# Nanobody design against a TusA-related sulfurtransferase

The target was a TusA-related sulfurtransferase from Eubacteriales, possibly one domain of a longer protein.

Target sequence: MIQRRMTLDHPIGLHDVRKVVERIKNIGEGEELVIQMSSQDSFRAEGIFSVLDKKDYQWTAKGGHDGNDYYIVARKR

Starting nanobody, numbered sequentially along the chain: QVQLVESGGGLVQPGGSLRLSCAASGFISSIATIAWFRQAPGKEREGVSWLPIGIGSTTYVDSVKDRFTISRHNANNTVYLQMNMLKPEDTAIYYCAASKEMTSSTNESLYDYWGQGTQVTVSS

The two are predicted to dock like this:
Amino acid sequence: MIQRRMTLDHPIGLHDVRKVVERIKNIGEGEELVIQMSSQDSFRAEGIFSVLDKKDYQWTAKGGHDGNDYYIVARKR
Amino acid sequence: QVQLVESGGGLVQPGGSLRLSCAASGFISSIATIAWFRQAPGKEREGVSWLPIGIGSTTYVDSVKDRFTISRHNANNTVYLQMNMLKPEDTAIYYCAASKEMTSSTNESLYDYWGQGTQVTVSS
Repeated sequence: MIQRRMTLDHPIGLHDVRKVVERIKNIGEGEELVIQMSSQDSFRAEGIFSVLDKKDYQWTAKGGHDGNDYYIVARKR
Repeated sequence: QVQLVESGGGLVQPGGSLRLSCAASGFISSIATIAWFRQAPGKEREGVSWLPIGIGSTTYVDSVKDRFTISRHNANNTVYLQMNMLKPEDTAIYYCAASKEMTSSTNESLYDYWGQGTQVTVSS
């Protein structure tokens, strides 16, 4: 499993959903995209979940070890 | 410690409908996702539908898209799977599963709690 990473700058918005859409085009079988953002943005992540669902990517959302970061790990279904 | 109890399975003809229920009890505030899995005879268990709690998205595998609907009734802590236009291929034991993570993953290790399963049989 190959992990690819991207970081979204606080605060996240509609531009960041578009960045995710463009980035996941390059994520194929055997790869994961790790999307890192501020934990303060976790409630703003619904647009990201929506586009991942529409593109048939499975995802898991996780908090970071120290509570400052929030991660979405996405993989093609 | 969360308990999940499925109900609503049974025998139906092709084209028919069933509604499955998953009643959750115990420390349910720890649950971030409820999902349905199914296992057909001789096959590996597969994910069917996912309901992450607190967001508006629901997810389905392609084979059930537009036929199955997952929903939640907050007042009684019950998640439903409405299954329409049933096919013989939908015959399986259906399991409700819950995760402490928000997820739409098919990885069963992410699901901390499982129900006992309910049999759905689609046969002419």

All structures and binding outcomes here were predicted by computation, not measured.

## Step 1: E101D

In the starting design, the first reference, CDR3 residue E101 only grazed target T60, A61 and K62. With the substitution, predicted affinity was far lower. No reliable complex emerged, and such faint original contacts did not explain why shortening the acidic side chain cost so much.

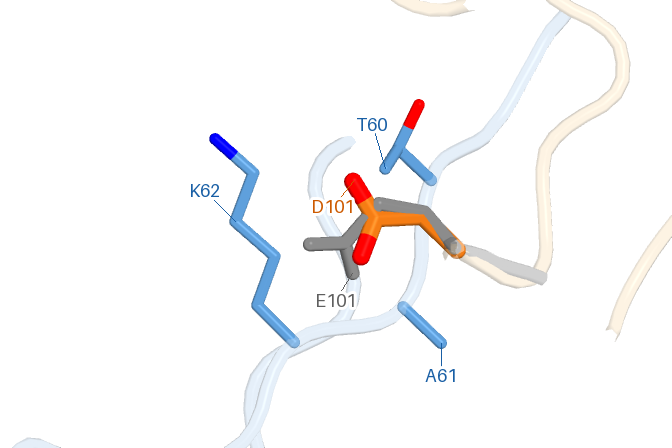
E101D overlaid on the reference pose, with the old side chain gray, the new one orange and target T60, A61 and K62 blue. Each close-up shows one of several predicted models, with close polar atoms joined by dashes; the description keeps to bonds found in a majority of the models.

## Step 2: T103N

T103 in CDR3 rested against target T60 and hydrogen-bonded to both T60 and the W59 backbone. Asparagine was predicted to bind much worse. Its binding mode was left uncertain, but the longer amide probably could not reproduce the fit of threonine's hydroxyl and methyl against this target strand.

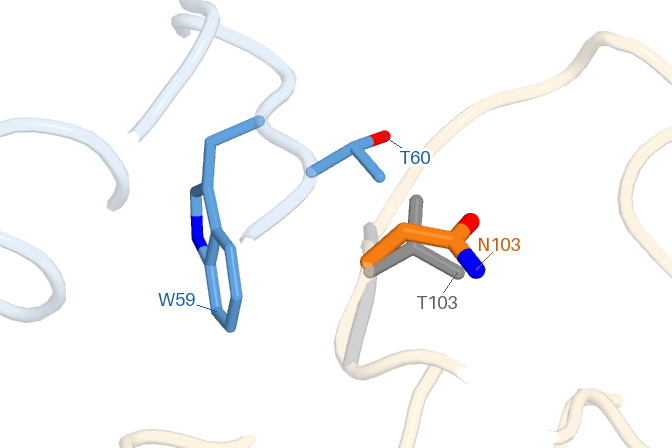
T103N overlaid on the reference pose, beside target W59 and T60.

## Step 3: M102L+S104N+T106S

All three sites lay in CDR3. M102 leaned on target F49 and W59 and shared a backbone hydrogen bond with A61. S104 sat against target W59, hydrogen-bonding to it and, through its own backbone, to R77. The T106 backbone bonded to target Q58.

The modelled interaction got stronger, and this variant became the reference. N104 added side-chain hydrogen bonds to target D53 and R77, and S106 added one to R77. L102 kept the backbone bond but lost the aromatic contacts. Binder T59 let go of target D53, and binder S105 traded its hydrogen bond with target Q58 for simple packing. The new polar links may have helped, though no single substitution could be credited.

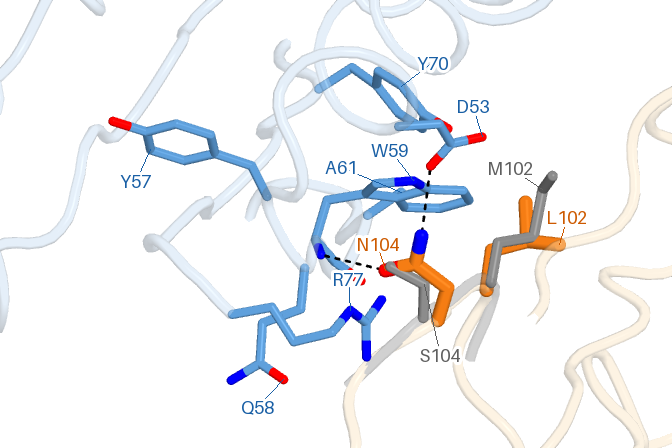
S104N and M102L with nearby target residues, including D53, W59, A61 and R77.

## Step 4: S105K

CDR3 residue S105 lay against target Q58. Lysine here was expected to reduce affinity sharply. The nanobody could not be placed with confidence, perhaps because a long, charged side chain fitted poorly where the loop ran close to the target.

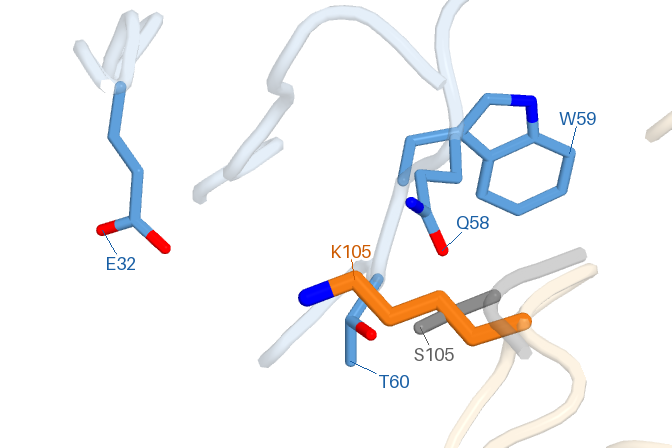
S105K near target E32, Q58, W59 and T60.

## Step 5: N104L

Binder N104 nestled against target W59 and hydrogen-bonded to D53, R77 and the W59 backbone. Predicted affinity was much lower with leucine, and no dependable pose was found. Leucine is close to asparagine in size but has no side-chain donor or acceptor, so it likely left these polar partners unsatisfied.

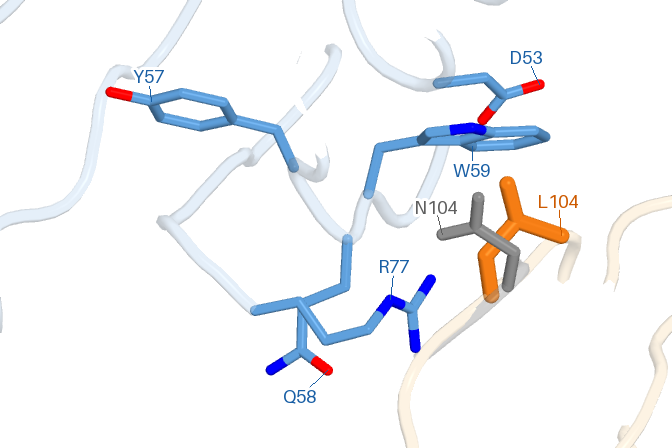
N104L overlaid on the reference pose, among target D53, Y57, Q58, W59 and R77.

## Step 6: N104V

Valine next replaced the same asparagine, which linked the binder to target D53, W59 and R77. This was expected to hurt badly. The complex was again unresolved. Since a smaller hydrophobic residue also failed, lost hydrogen bonding seemed a likelier cause than bulk.

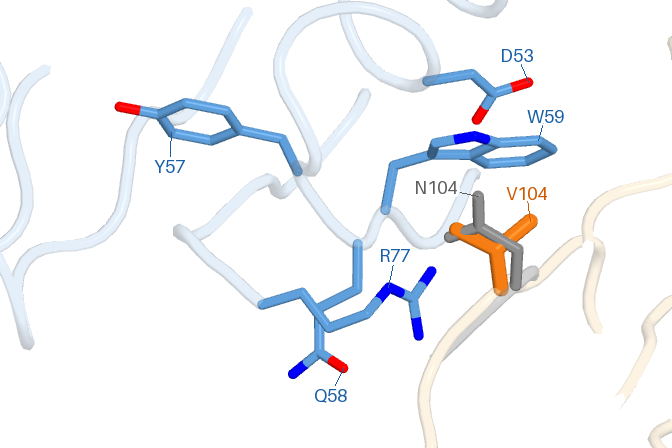
N104V overlaid on the reference pose, among target D53, Y57, Q58, W59 and R77.

## Step 7: G54S

G54 in CDR2 had no consistent contact with the target. Serine was predicted to bind better and was carried forward. It made no lasting contact either, but binder I55 now reached target W59, and binder L102 settled onto F49 and W59. The backbone of binder G56 lost a hydrogen bond to target E46. Replacing a flexible glycine may have steadied the loop in a shape that covered the aromatic residues better.

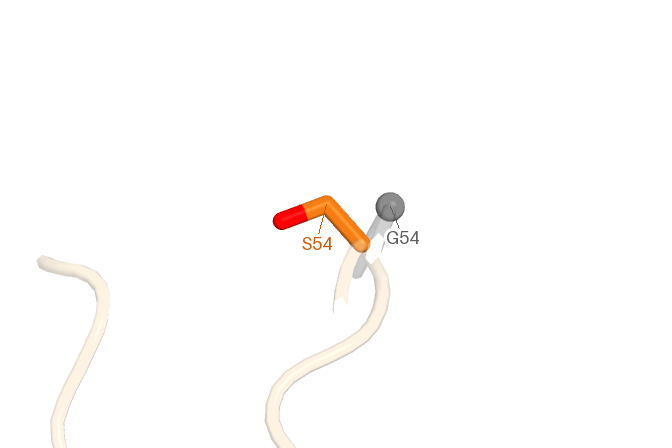
G54S, with no target residue close enough to be drawn.

## Step 8: I55K

CDR2 residue I55 covered target F49 and W59. Lysine left predicted affinity about the same, so the reference stood. K55 merely brushed target E46. Binder P52 lost contact with target W59 and binder S106 lost a hydrogen bond to Q58, while binder E101 moved against T60. The contacts did not show why giving up the aromatic packing cost so little.

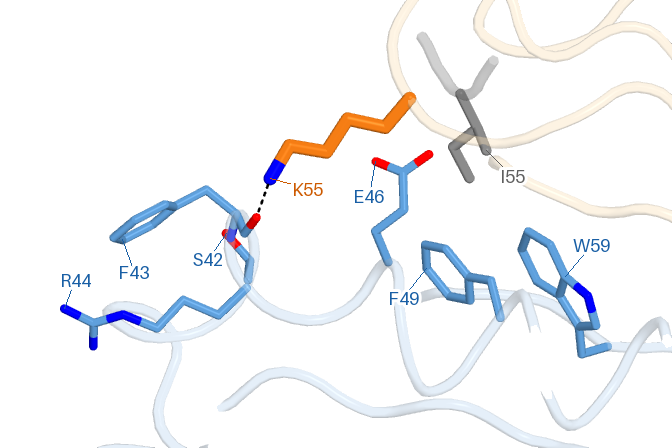
I55K with nearby target residues, including F43, E46, F49 and W59.

## Step 9: I55L

The same isoleucine, lying on target F49 and W59, was changed to leucine. The modelled interaction was essentially unchanged, and isoleucine stayed. L55 touched the same two rings, as might be expected of an equally large hydrophobic side chain.

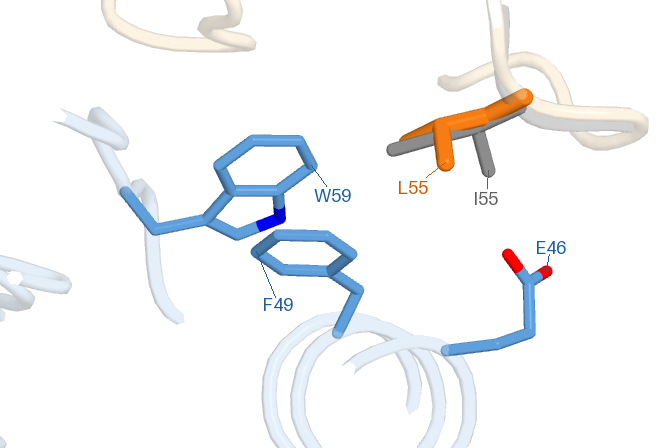
I55L beside target E46, F49 and W59.

## Step 10: E101K

Binder E101 still made only glancing contact with target T60, A61 and K62. Reversing its charge was expected to enhance affinity, and the variant became the reference. K101 lay against target T60, while binder L102 lost some packing with A61. Lysine's long hydrocarbon stem probably suited the T60 surface. A simple charge explanation did not fit, since the nearby target K62 was also positive.

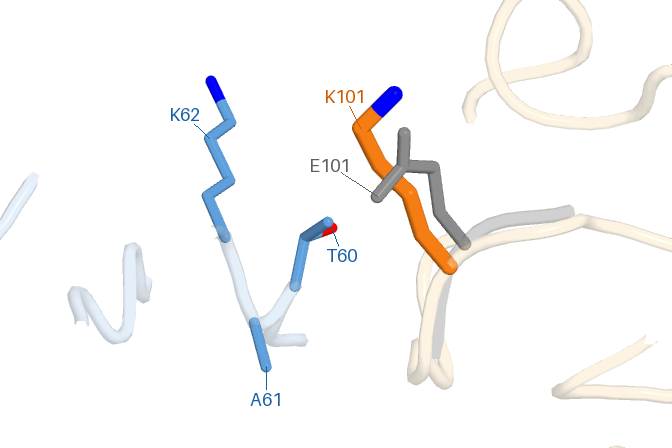
E101K beside target T60, A61 and K62.

## Step 11: I55K

In the updated reference, binder I55 contacted target E46, F49 and W59. Lysine again made no real difference to predicted affinity and was not kept. K55 lay along target E46 and F49 but left W59. The binder's G56 backbone bonded to target E46, and binder T59 met target D53. Lysine's stem may have partly stood in for isoleucine, with gains and losses cancelling.

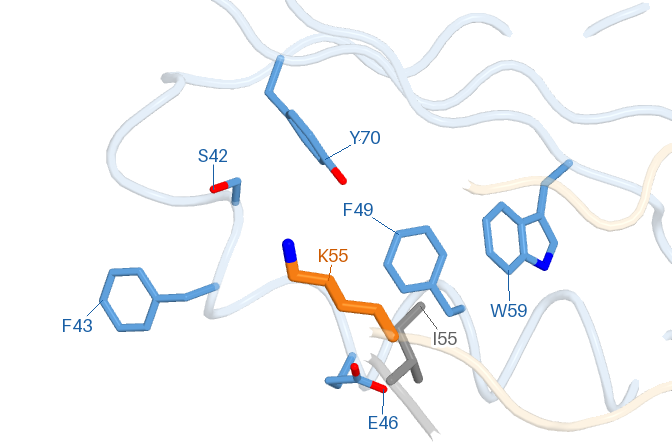
I55K with nearby target residues, including E46, F49 and W59.

## Step 12: S105K+S106G+L110Y

In CDR3, S105 rested on target Q58, S106 hydrogen-bonded to Q58 through both backbone and side chain, and L110 touched target T60. The combination was predicted to bind far worse and gave no trustworthy complex. S105K had been very damaging alone in step 4 and may have been enough, so the other two substitutions could not be judged.

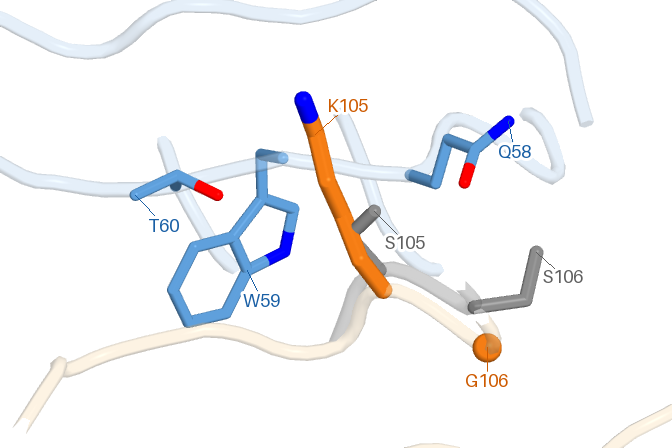
S105K and S106G near target Q58, W59 and T60.

## Step 13: I55L

Binder I55, still against target E46, F49 and W59, was again replaced by leucine. This time predicted affinity was higher, and L55 entered the reference. It contacted target F43, E46 and F49, while both it and binder P52 came away from W59. Binder G56 bonded to target E46, and binder T59 met target D53.

Those last two contacts had also appeared with lysine, without benefit, so reaching F43 may have mattered more. This reference differed from that of step 9 only by E101K, suggesting that leucine's value depended on the rest of the interface.

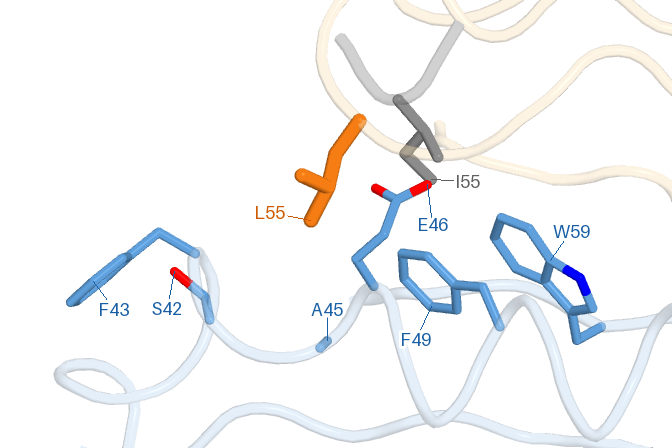
I55L with nearby target residues, including F43, E46, F49 and W59.

## Step 14: L55F

Binder L55 spanned target F43, E46 and F49. Phenylalanine weakened the modelled interaction and was dropped. F55 kept only the F49 contact, and a new hydrogen bond from binder S105 to target Q58 did not make up the difference. The rigid ring probably followed the helix surface less well than the aliphatic chains did.

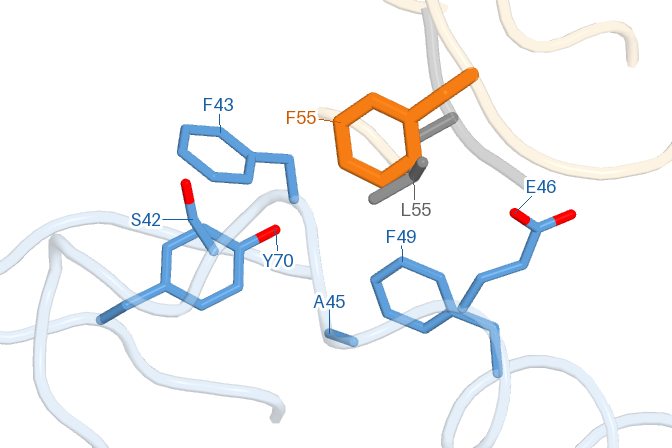
L55F with nearby target residues, including F43, E46 and F49.

## Step 15: K101D

Binder K101 lay against target T60. Aspartate was expected to hurt, so lysine stayed. D101 still touched T60 and even formed a salt bridge with target K62, so the contacts did not account for the loss. Together with step 1, this suggested that a short acidic side chain was a poor match here.

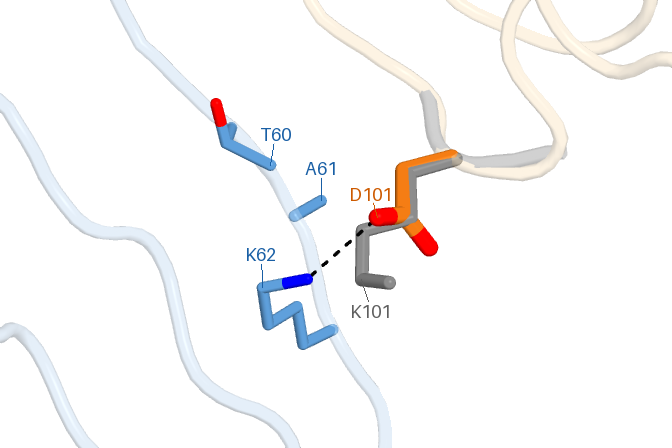
K101D beside target T60, A61 and K62.

## Step 16: N107D

N107 in CDR3 had no regular partner on the target. Predicted affinity held level with aspartate, and the reference was unchanged. D107 also stayed clear of the target, which probably explained the tolerance, although binder L55 slipped off target F43.

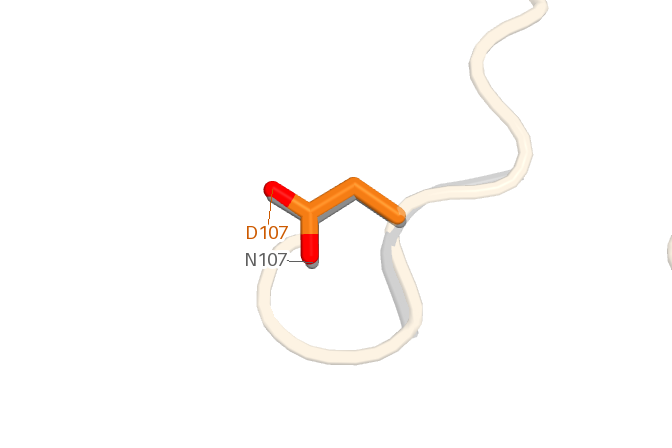
N107D, with no target residue close enough to be drawn.

## Step 17: N104L

Binder N104 now hydrogen-bonded to target D53 and the W59 backbone, rested on W59, and reached R77 through its own backbone. Leucine was once more predicted to bind far worse, with no credible pose. The substitutions adopted since step 5 had apparently not eased the need for a polar side chain.

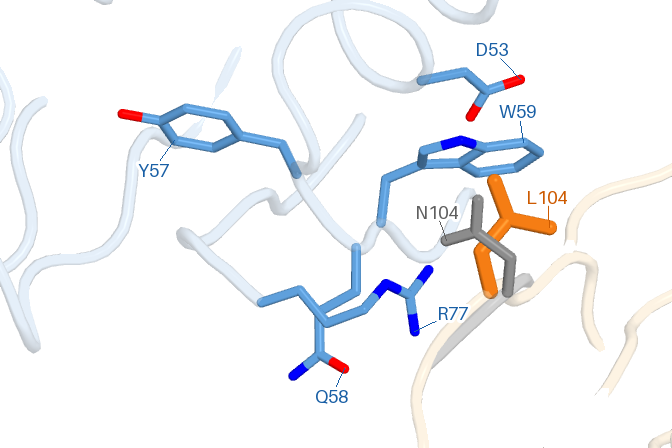
N104L overlaid on the reference pose, among target D53, Y57, Q58, W59 and R77.

## Step 18: T59L

The binder's T59, in CDR2, sat against target D53. Predicted affinity was lower with leucine, which was not retained. L59 still touched D53, but the surroundings shifted. Binder P52 and L55 returned to target W59, and binder N104 bonded to the target's Y57 backbone. The binder lost its L55 contact with target F43, its G56 bond to E46 and its S105 contact with Q58. A larger, nonpolar group beside a carboxylate may have nudged CDR2 out of place.

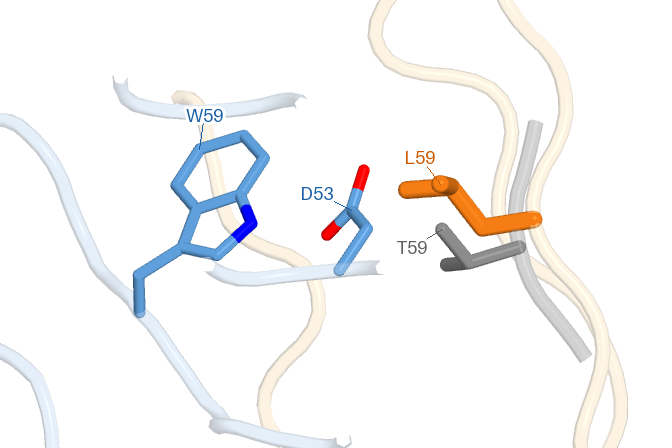
T59L near target D53 and W59.

## Step 19: L55F+G56A+N104Y

In CDR2, L55 covered target F43, E46 and F49, and the G56 backbone bonded to E46. In CDR3, N104 engaged target D53, W59 and R77. The modelled interaction became much weaker, and no convincing complex formed. L55F had already hurt alone, and tyrosine was probably too large to mimic asparagine, but the three effects could not be separated.

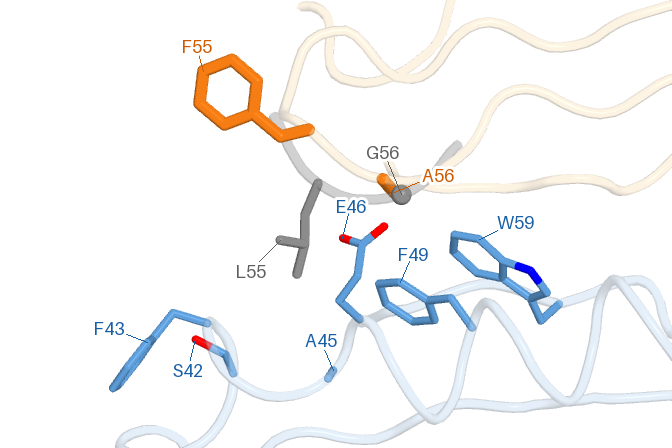
L55F and G56A overlaid on the reference pose, with target residues including F43, E46, F49 and W59.

## Resulting design

The best design came from step 13 and carried G54S+I55L+E101K+M102L+S104N+T106S. It was predicted to bind far better than the starting nanobody, with a confidently modelled interface.

Final sequence: QVQLVESGGGLVQPGGSLRLSCAASGFISSIATIAWFRQAPGKEREGVSWLPISLGSTTYVDSVKDRFTISRHNANNTVYLQMNMLKPEDTAIYYCAASKKLTNSSNESLYDYWGQGTQVTVSS

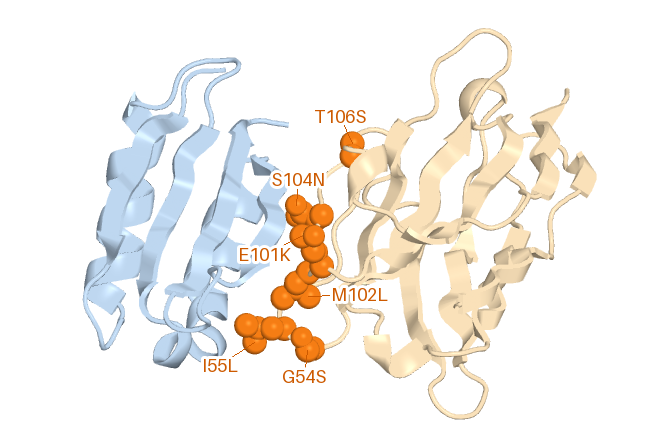
The final complex, with the target pale blue, the binder pale orange and side chains that differ from the start as orange spheres.

## What the predictions favored

The predictions favored a CDR3 running along the target strand from Q58 to A61, held by backbone hydrogen bonds from binder positions 102, 104 and 106. Leucine at 102 covered target F49 and W59, and threonine at 103 bonded to target T60 and the W59 backbone. Position 104 called for a compact polar side chain, with asparagine bridging target D53 and the W59 backbone. Serines at 105 and 106 sat against target Q58. Lysine was preferred over either acid at 101, where it joined binder L110 against target T60.

On the target helix, the models favored leucine at binder position 55, across F43, E46 and F49, although isoleucine and lysine were tolerated. Binder G56 supplied a backbone bond to target E46, and threonine at 59 suited target D53. Serine at 54 appeared to help indirectly. Binder W50 rested on target R77, while framework D62 remained close to the like-charged target D56, a pairing no step tested.

The substitutions to avoid, by these predictions, were leucine or valine at 104, asparagine at 103, lysine at 105 and aspartate at 101. Phenylalanine at 55 and leucine at 59 carried smaller penalties. Overall, the models favored aliphatic packing on the target's aromatic residues and small hydrogen-bonding side chains along its strand.